# Fitting a nanobody to 7-carboxy-7-deazaguanine synthase

The chemical problem at this site is to cover greasy side chains while satisfying the polar groups among them. The target, 7-carboxy-7-deazaguanine synthase from Methanosarcinales, presents a strand, loops and a helical face where hydrophobic and charged residues lie close together. Burying the former is generally rewarding, while burying the latter without partners is costly.

Target sequence: MSCRLNFGGFIPLSTIDWYGRAVSVLFYRGCPLRCIYCHNHLLQRGRETVEYGFVEDKIREVRDFVSGVVFSGGEPCAQAKELIDLSTLVKDLDLAVGIETSGFYPDVLSSLVEDDLVDRVFLDIKAPLGDPQAYGEITGVDGAEVTRRVAESLEIVNGMVEVRTTLFRSFGTREFVRGIASELSGRECEWVLRQGVPENAPSDAIRSERQLSRDEVLSLGECVLDLVGNLRIRTIEKGEEKVSSALSASDTH

Starting binder, a nanobody of 123 residues: QVQLVESGGGLVQAGGSLRLSCAASGRTDSIDLMGWFRQAPGKERESVAAITLSDDLTHYADSVKGRFTISRDNSKNTVYLQMNSLKPEDTAVYYCAAVAPSDSLYYFGFDYWGQGTQVTVSS

Predicted starting complex, target first:
Amino acid sequence: MSCRLNFGGFIPLSTIDWYGRAVSVLFYRGCPLRCIYCHNHLLQRGRETVEYGFVEDKIREVRDFVSGVVFSGGEPCAQAKELIDLSTLVKDLDLAVGIETSGFYPDVLSSLVEDDLVDRVFLDIKAPLGDPQAYGEITGVDGAEVTRRVAESLEIVNGMVEVRTTLFRSFGTREFVRGIASELSGRECEWVLRQGVPENAPSDAIRSERQLSRDEVLSLGECVLDLVGNLRIRTIEKGEEKVSSALSASDTH
Amino acid sequence: QVQLVESGGGLVQAGGSLRLSCAASGRTDSIDLMGWFRQAPGKERESVAAITLSDDLTHYADSVKGRFTISRDNSKNTVYLQMNSLKPEDTAVYYCAAVAPSDSLYYFGFDYWGQGTQVTVSS
């Protein structure tokens, strides 16, 4: 029986990976995607294995500060056995389990949901699912295949999902954001629009873009409030903010 | 590449107060998180308080909430633990610790520790 995982890192305490909850973050190494703006691109390849006991010890050291563990990295679902084993370990410690995922492995997500091994899924939706060309450009894999997998994952995790979309000028027009919003409309989910950071992207084209400002991200969020009711933005300037009707701002007199 | 030095421990009567300080030196611009831990005789080391350096958010163990306050001074790379309404149960060696990337480009948790400072609360 293997008791090791391909390890990407460990942050003992985070308040940004799970809104409203302090968590540890375990990063898995390896990813099937090559996203042009991946902020964890150094975790896409390579091998650095650690024992499960090492991870357990790190979690136990700080469990009085946290109420959960988030599995992240490259793609945690790419190490399905290790993800299931460590999710079981975390649940045995009476901690909540969150998973940050591209959604590329719906069968793994289905297993975790069916076995009550996950409490929250943070699902990346990187483009409209009806736009496989854009999805393929962003992820570096076949767009029809990745959109099919992500759509299936979204159905599986309904009711326990926070959807996350990272915005750049080239992937963040009003039409782009409304395309995603229409696919989320009527679902039981939260949605976060994240301000992209061009300087950290592996792609030269993305690195050369001017960053969207907070006001630009907020405006994109406001333009979809007719479609989704539970929307936040996340920006460098102000962190996470709920998006509400501009009518509240007009009451300043 | 991060060094931590605690100060401010001592003997105090129950109900009293102490303020611990932790001065960080070396590669302090790489520190993501600083915290306080304690270990009483015959017990496992336990977490007390932590502060996230990017946004100054604070976290506390349930046993100290409302009594202890963690804070920092950005100009001096110093983190403080203000301990009020002290109880004999707070008697322990208190350690400052930090999270920063290792030389291998991985985070491994709290990998930088101070030497510890004794806090003794007499009844």

Numbering is sequential along each chain and follows no antibody scheme. All structures and binding outcomes here are computed, not measured. Each trial makes one or two swaps in the template, meaning the best design so far. CDR1, CDR2 and CDR3 are the binder's variable loops.

## CDR1 and CDR2 beside the target's strand and loop

Trial 1 makes the swap D32L in CDR1, where the aspartate has no lasting target contact. Binding-wise, the variant is predicted to be greatly improved, and it becomes the template. The leucine rests against target I11, and binder D55 gains a hydrogen bond to target T15. A hydrocarbon probably suits the neighborhood of isoleucine better than a charge does.

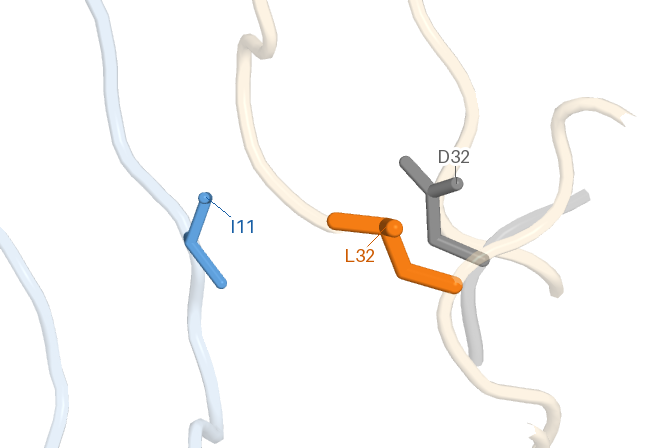
D32L beside target I11, with the old side chain gray, the new one orange and the target blue. Each close-up shows one of several predicted models, with close polar atoms joined by dashes; the description keeps to bonds found in a majority of the models.

Trial 2 tries D55L in CDR2, replacing that hydrogen-bond partner of target T15. What D55L does, basically, is sharply reduce predicted binding, so the template stays. No reliable bound arrangement emerges. The position may prefer a polar group, though the missing hydrogen bond need not be the cause.

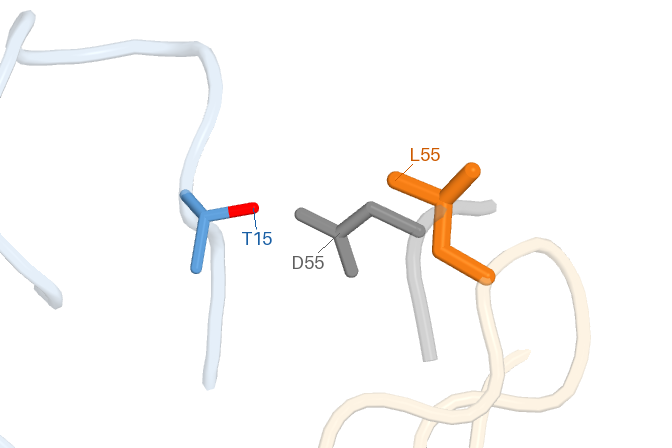
D55L beside target T15.

## CDR1 and CDR3 across the hydrophobic patch

Trial 3 combines L33I and Y106F. Binder L33 touches target L13, while Y106, in CDR3, lies against target L42 and L43 and hydrogen-bonds to the L42 backbone. The way I see it, the pair is a large gain for predicted binding, and both swaps enter the template.

Binder I33 reaches target P12 as well as L13, and F106 meets target R29 and L43. Binder F108 gains contact with target F54, and F110 a backbone hydrogen bond to target K58, although the contacts won in trial 1 fade. The binder may be seated better overall, but neither swap can be credited alone.

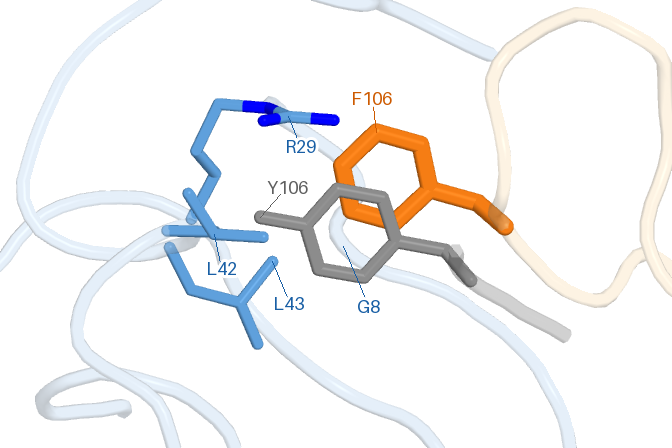
Y106F among target G8, R29, L42 and L43.

Trial 4 pairs I33F with F108Y. Binder I33 covers target P12 and L13; F108 touches target F7 and F54 and makes a backbone hydrogen bond to K58. The predicted effect on binding is strongly detrimental, and both are dropped. Y108 adds a hydrogen bond to target E48, but F33 loses target P12, and binder L57 and W113 part from target T15 and E61, respectively. Extra bulk may shift the binder, with the blame unresolved here.

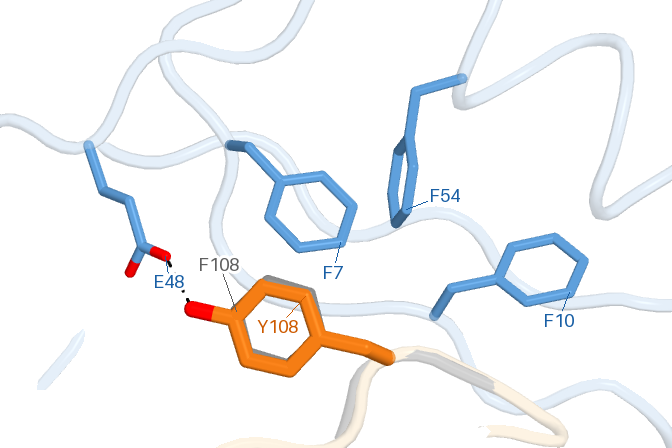
F108Y among target F7, F10, E48 and F54.

Trial 5 makes V99T in CDR3, where valine sits against target P12. Predicted affinity is compromised, so valine stays. Threonine still touches the proline, and binder T52 and D55 gain contacts, but binder F110 loses its bond to target K58 and W113 leaves target E61. Since the two side chains are similar in shape, the likely cost is a hydroxyl in a nonpolar spot.

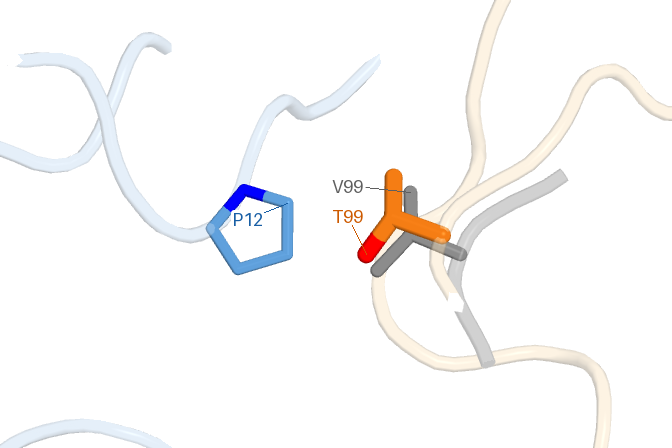
V99T beside target P12.

Trial 6 combines L32Y and F106Y. Binder L32 now only grazes target I11, and F106 contacts target R29 and L43. Binding-wise, the variant is predicted to be badly impaired, and it is set aside. Y32 settles against target I11 and binder D111 gains a salt bridge with target K58, while Y106 keeps only target L43. Added contacts evidently do not guarantee improvement, and either tyrosine could be responsible.

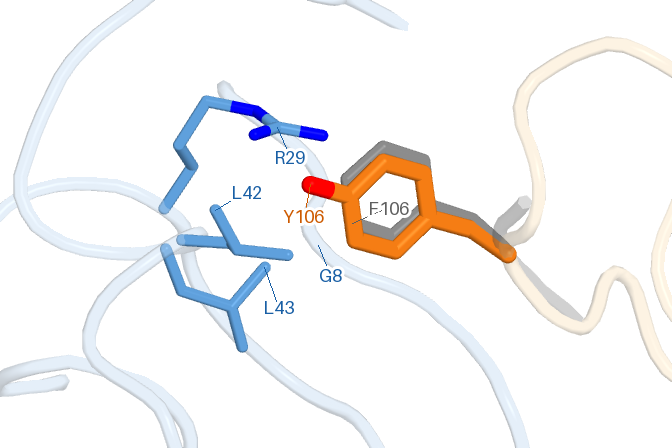
F106Y among target G8, R29, L42 and L43.

## CDR3 along the target's strand

Trial 7 makes F108P, replacing the ring against target F7 and F54 at a residue whose backbone bonds to target K58. What this does is cut predicted binding severely, so the template holds. The model finds no dependable placement. Proline removes both the aromatic ring and the backbone NH, and it probably also distorts the loop.

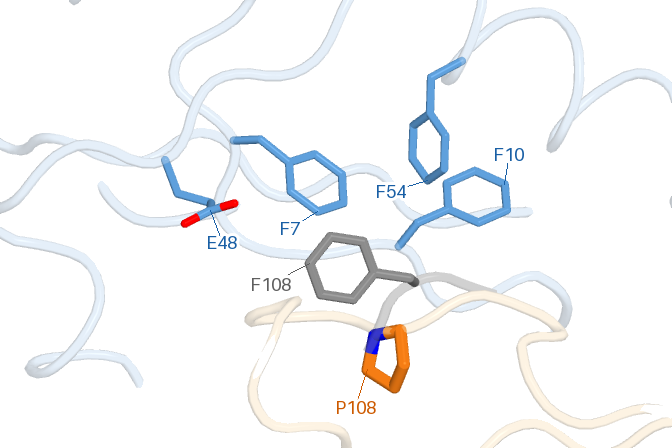
F108P laid onto the template's pose, with target F7, F10, E48 and F54.

Trial 8 tries F106L, where the ring leans on target R29 and L43. I read this as a gain for predicted binding, and it becomes the template. The leucine lies against target E48 instead. A smaller nonpolar side chain may fit more easily among these loops, though the contacts alone do not explain the gain.

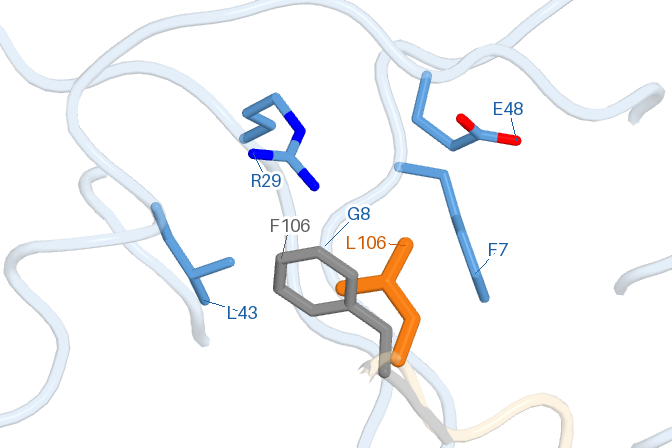
F106L among target F7, G8, R29, L43 and E48.

Trial 9 makes Y107R. The tyrosine covers target I11 and pairs, backbone to backbone, with target F10. The computed effect on binding is highly detrimental, and the swap is discarded. No convincing complex results, plausibly because a charge is poorly accommodated against this hydrophobic strand.

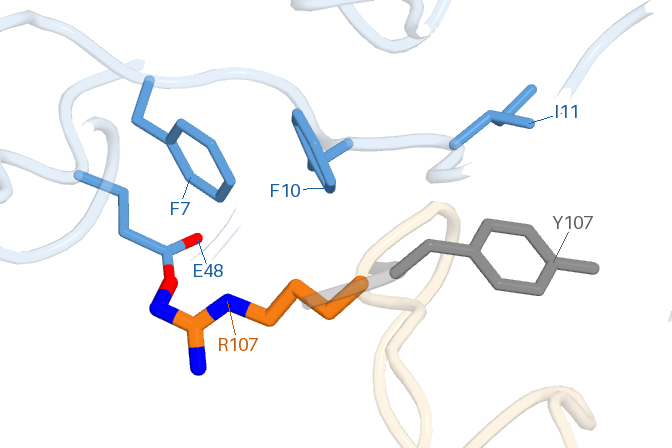
Y107R among target F7, F10, I11 and E48.

Trial 10 tries Y107L at the same partner of target F10 and I11. Expected affinity is compromised, so tyrosine stays. Leucine preserves the backbone bond and the side-chain contact, which suggests that tyrosine's flat shape offers something beyond greasiness.

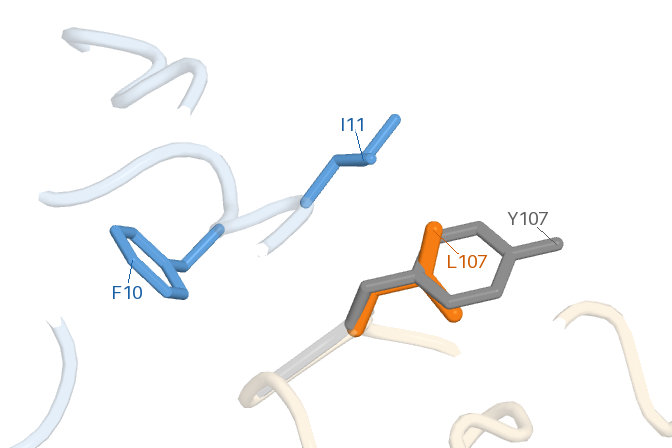
Y107L beside target F10 and I11.

Trial 11 makes V99L, lengthening the side chain that meets target P12. Basically, this reduces predicted binding by a wide margin, and valine is retained. The variant has no well-defined position on the target. Together with trial 5, this suggests a snug space that is selective for both size and polarity.

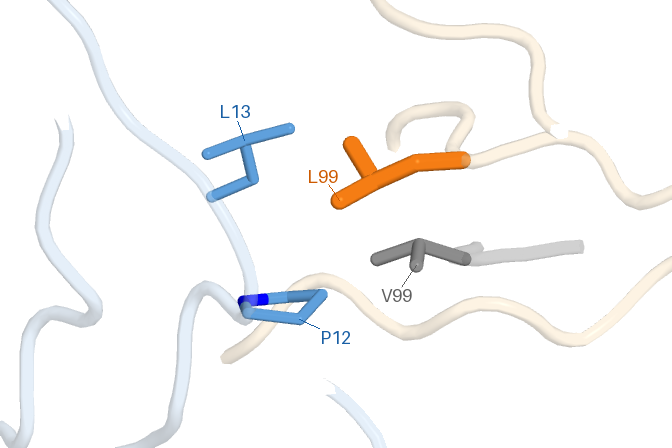
V99L beside target P12 and L13.

## CDR2 and CDR3 between helix and strand

Trial 12 combines H59W and F110R. Binder H59, in CDR2, touches target L13 and F65; F110 contacts target P12 and V62 and bonds through its backbone to K58. As I see it, the pair is a heavy loss for predicted binding, and neither is kept. The model cannot place the binder reliably. Arginine between nonpolar residues is a reasonable suspect, but it is not tested alone.

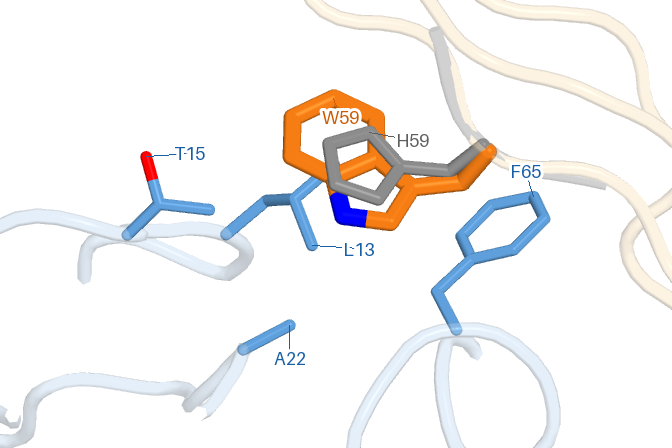
H59W laid onto the template's pose, with target L13, T15, A22 and F65.

Trial 13 pairs H59W with Y107W, changing the histidine against target L13 and F65 and the tyrosine along target F10 and I11. The modelled effect on binding is detrimental, so the template stands. Both tryptophans keep their predecessors' contacts, which leaves the decline unexplained.

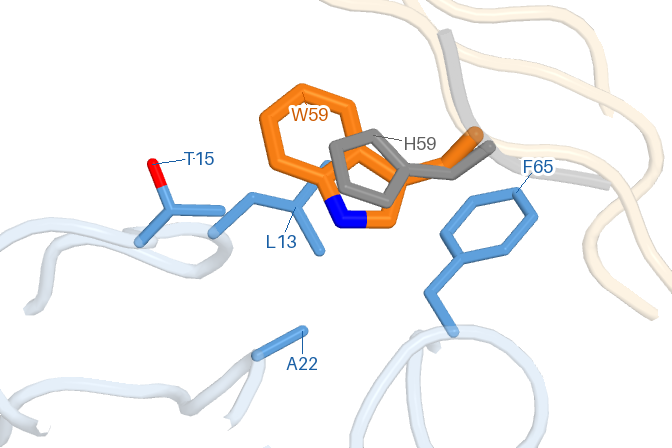
H59W among target L13, T15, A22 and F65.

Trial 14 makes F108Y alone, at the ring touching target F7 and F54. Predicted affinity is essentially unaltered, and the template keeps phenylalanine. Tyrosine retains the existing contacts and adds a hydrogen bond to target E48, which may merely repay the cost of shedding water. This points toward I33F as the problem in trial 4, although the template has since changed at position 106.

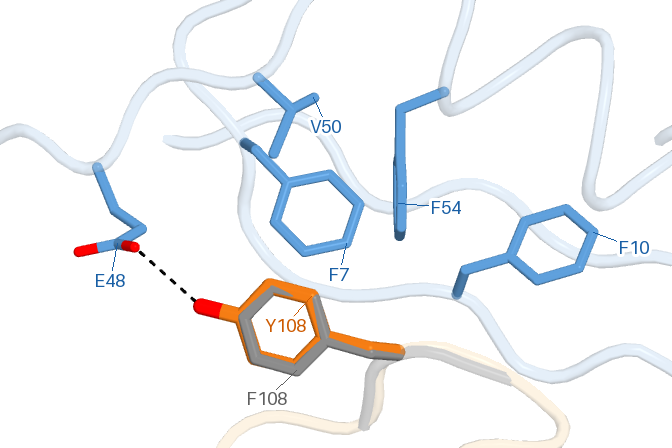
F108Y among target F7, F10, E48, V50 and F54.

Trial 15 combines A50V and Y107M. Binder A50, in CDR2, abuts target F65, and Y107 lies along target F10 and I11. Binding-wise, the variant is computed to be severely impaired, and it is dropped. Both new residues keep those partners, but binder I33 loses target P12. Valine might crowd the helix, or methionine might support the strand less well; the trial cannot separate them.

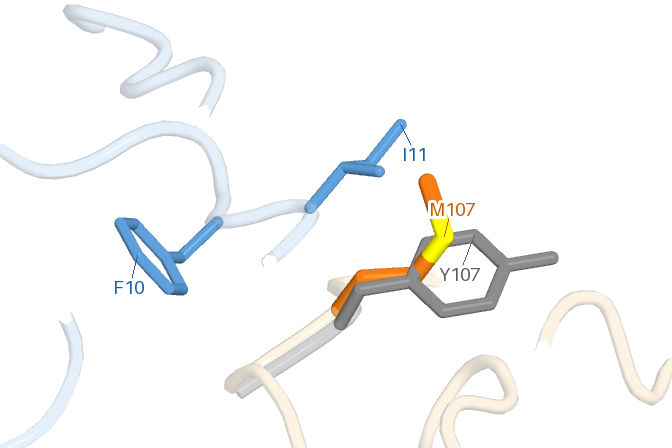
Y107M beside target F10 and I11.

Trial 16 makes G109A in CDR3, where glycine shares a backbone hydrogen bond with target F10. What the added methyl does is greatly weaken predicted binding, so glycine stays. No trustworthy pose is found. Pairing with the strand probably needs a close approach or backbone angles that alanine cannot manage.

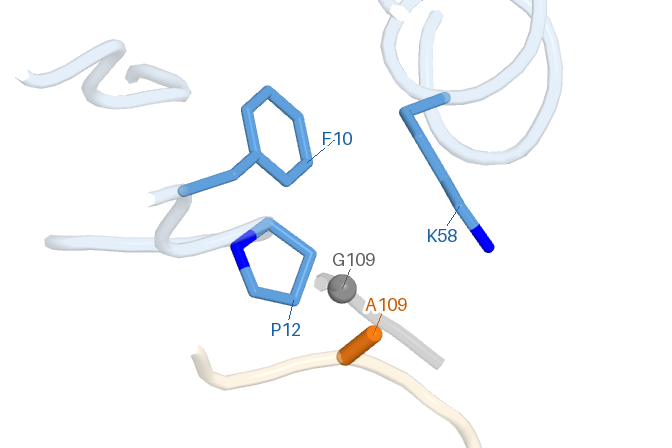
G109A among target F10, P12 and K58.

Trial 17 tries Y107W alone, again replacing the partner of target F10 and I11. The predicted effect on binding is strongly detrimental, and the template is unchanged. Tryptophan shifts onto target F7, G9, F10 and F54. The backbone bonds from binder positions 107, 109 and 110 disappear, and binder F37 leaves target E61. The larger ring seems able to disrupt strand pairing, though not inevitably: alongside H59W in trial 13, the pairing survives and the loss is smaller.

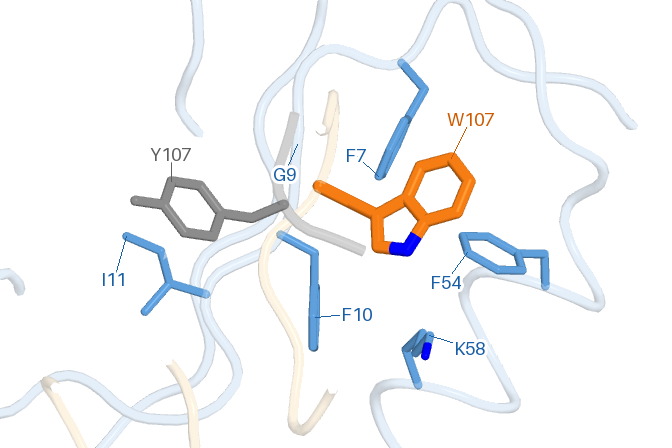
Y107W among target F7, G9, F10, I11, F54 and K58.

## The interface as a whole

The best design is the template from trial 8, carrying D32L, L33I and Y106L relative to the start. Its predicted binding is far better than the starting nanobody's, and its interface is modelled with confidence.

Final sequence: QVQLVESGGGLVQAGGSLRLSCAASGRTDSILIMGWFRQAPGKERESVAAITLSDDLTHYADSVKGRFTISRDNSKNTVYLQMNSLKPEDTAVYYCAAVAPSDSLLYFGFDYWGQGTQVTVSS

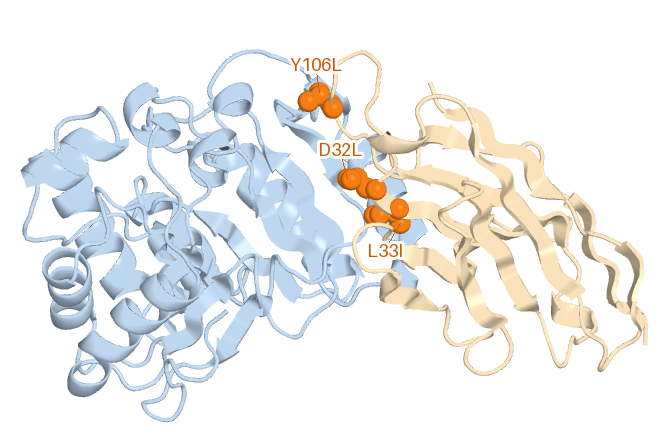
The final complex, with the target pale blue, the binder pale orange and side chains that differ from the start as orange spheres.

The predictions favor a CDR3 whose backbone pairs with target F10 through binder Y107 and G109 and bonds to target K58 through F108 and F110. They prefer tyrosine at 107 and glycine at 109, and accept phenylalanine or tyrosine at 108. Around target P12 and L13, the favored design uses compact, nonpolar I33 and V99 together with the ring of F110. Toward the edges, the predictions favor leucine at binder positions 32 and 106, and aspartate over leucine at 55.

On the helical face, binder S47, A50 and H59 cover target F65, while binder F37, W113 and a salt bridge from R45 engage target E61. None of these is varied alone, so their individual needs remain open.

The predictions argue against proline at 108, a methyl at 109, extra length or polarity at 99, and charge or extra bulk at 107. More tentatively, they disfavor a large ring at 33 and arginine at 110. Above all, they favor preserving the backbone pairing and close nonpolar fit over collecting extra side-chain hydrogen bonds.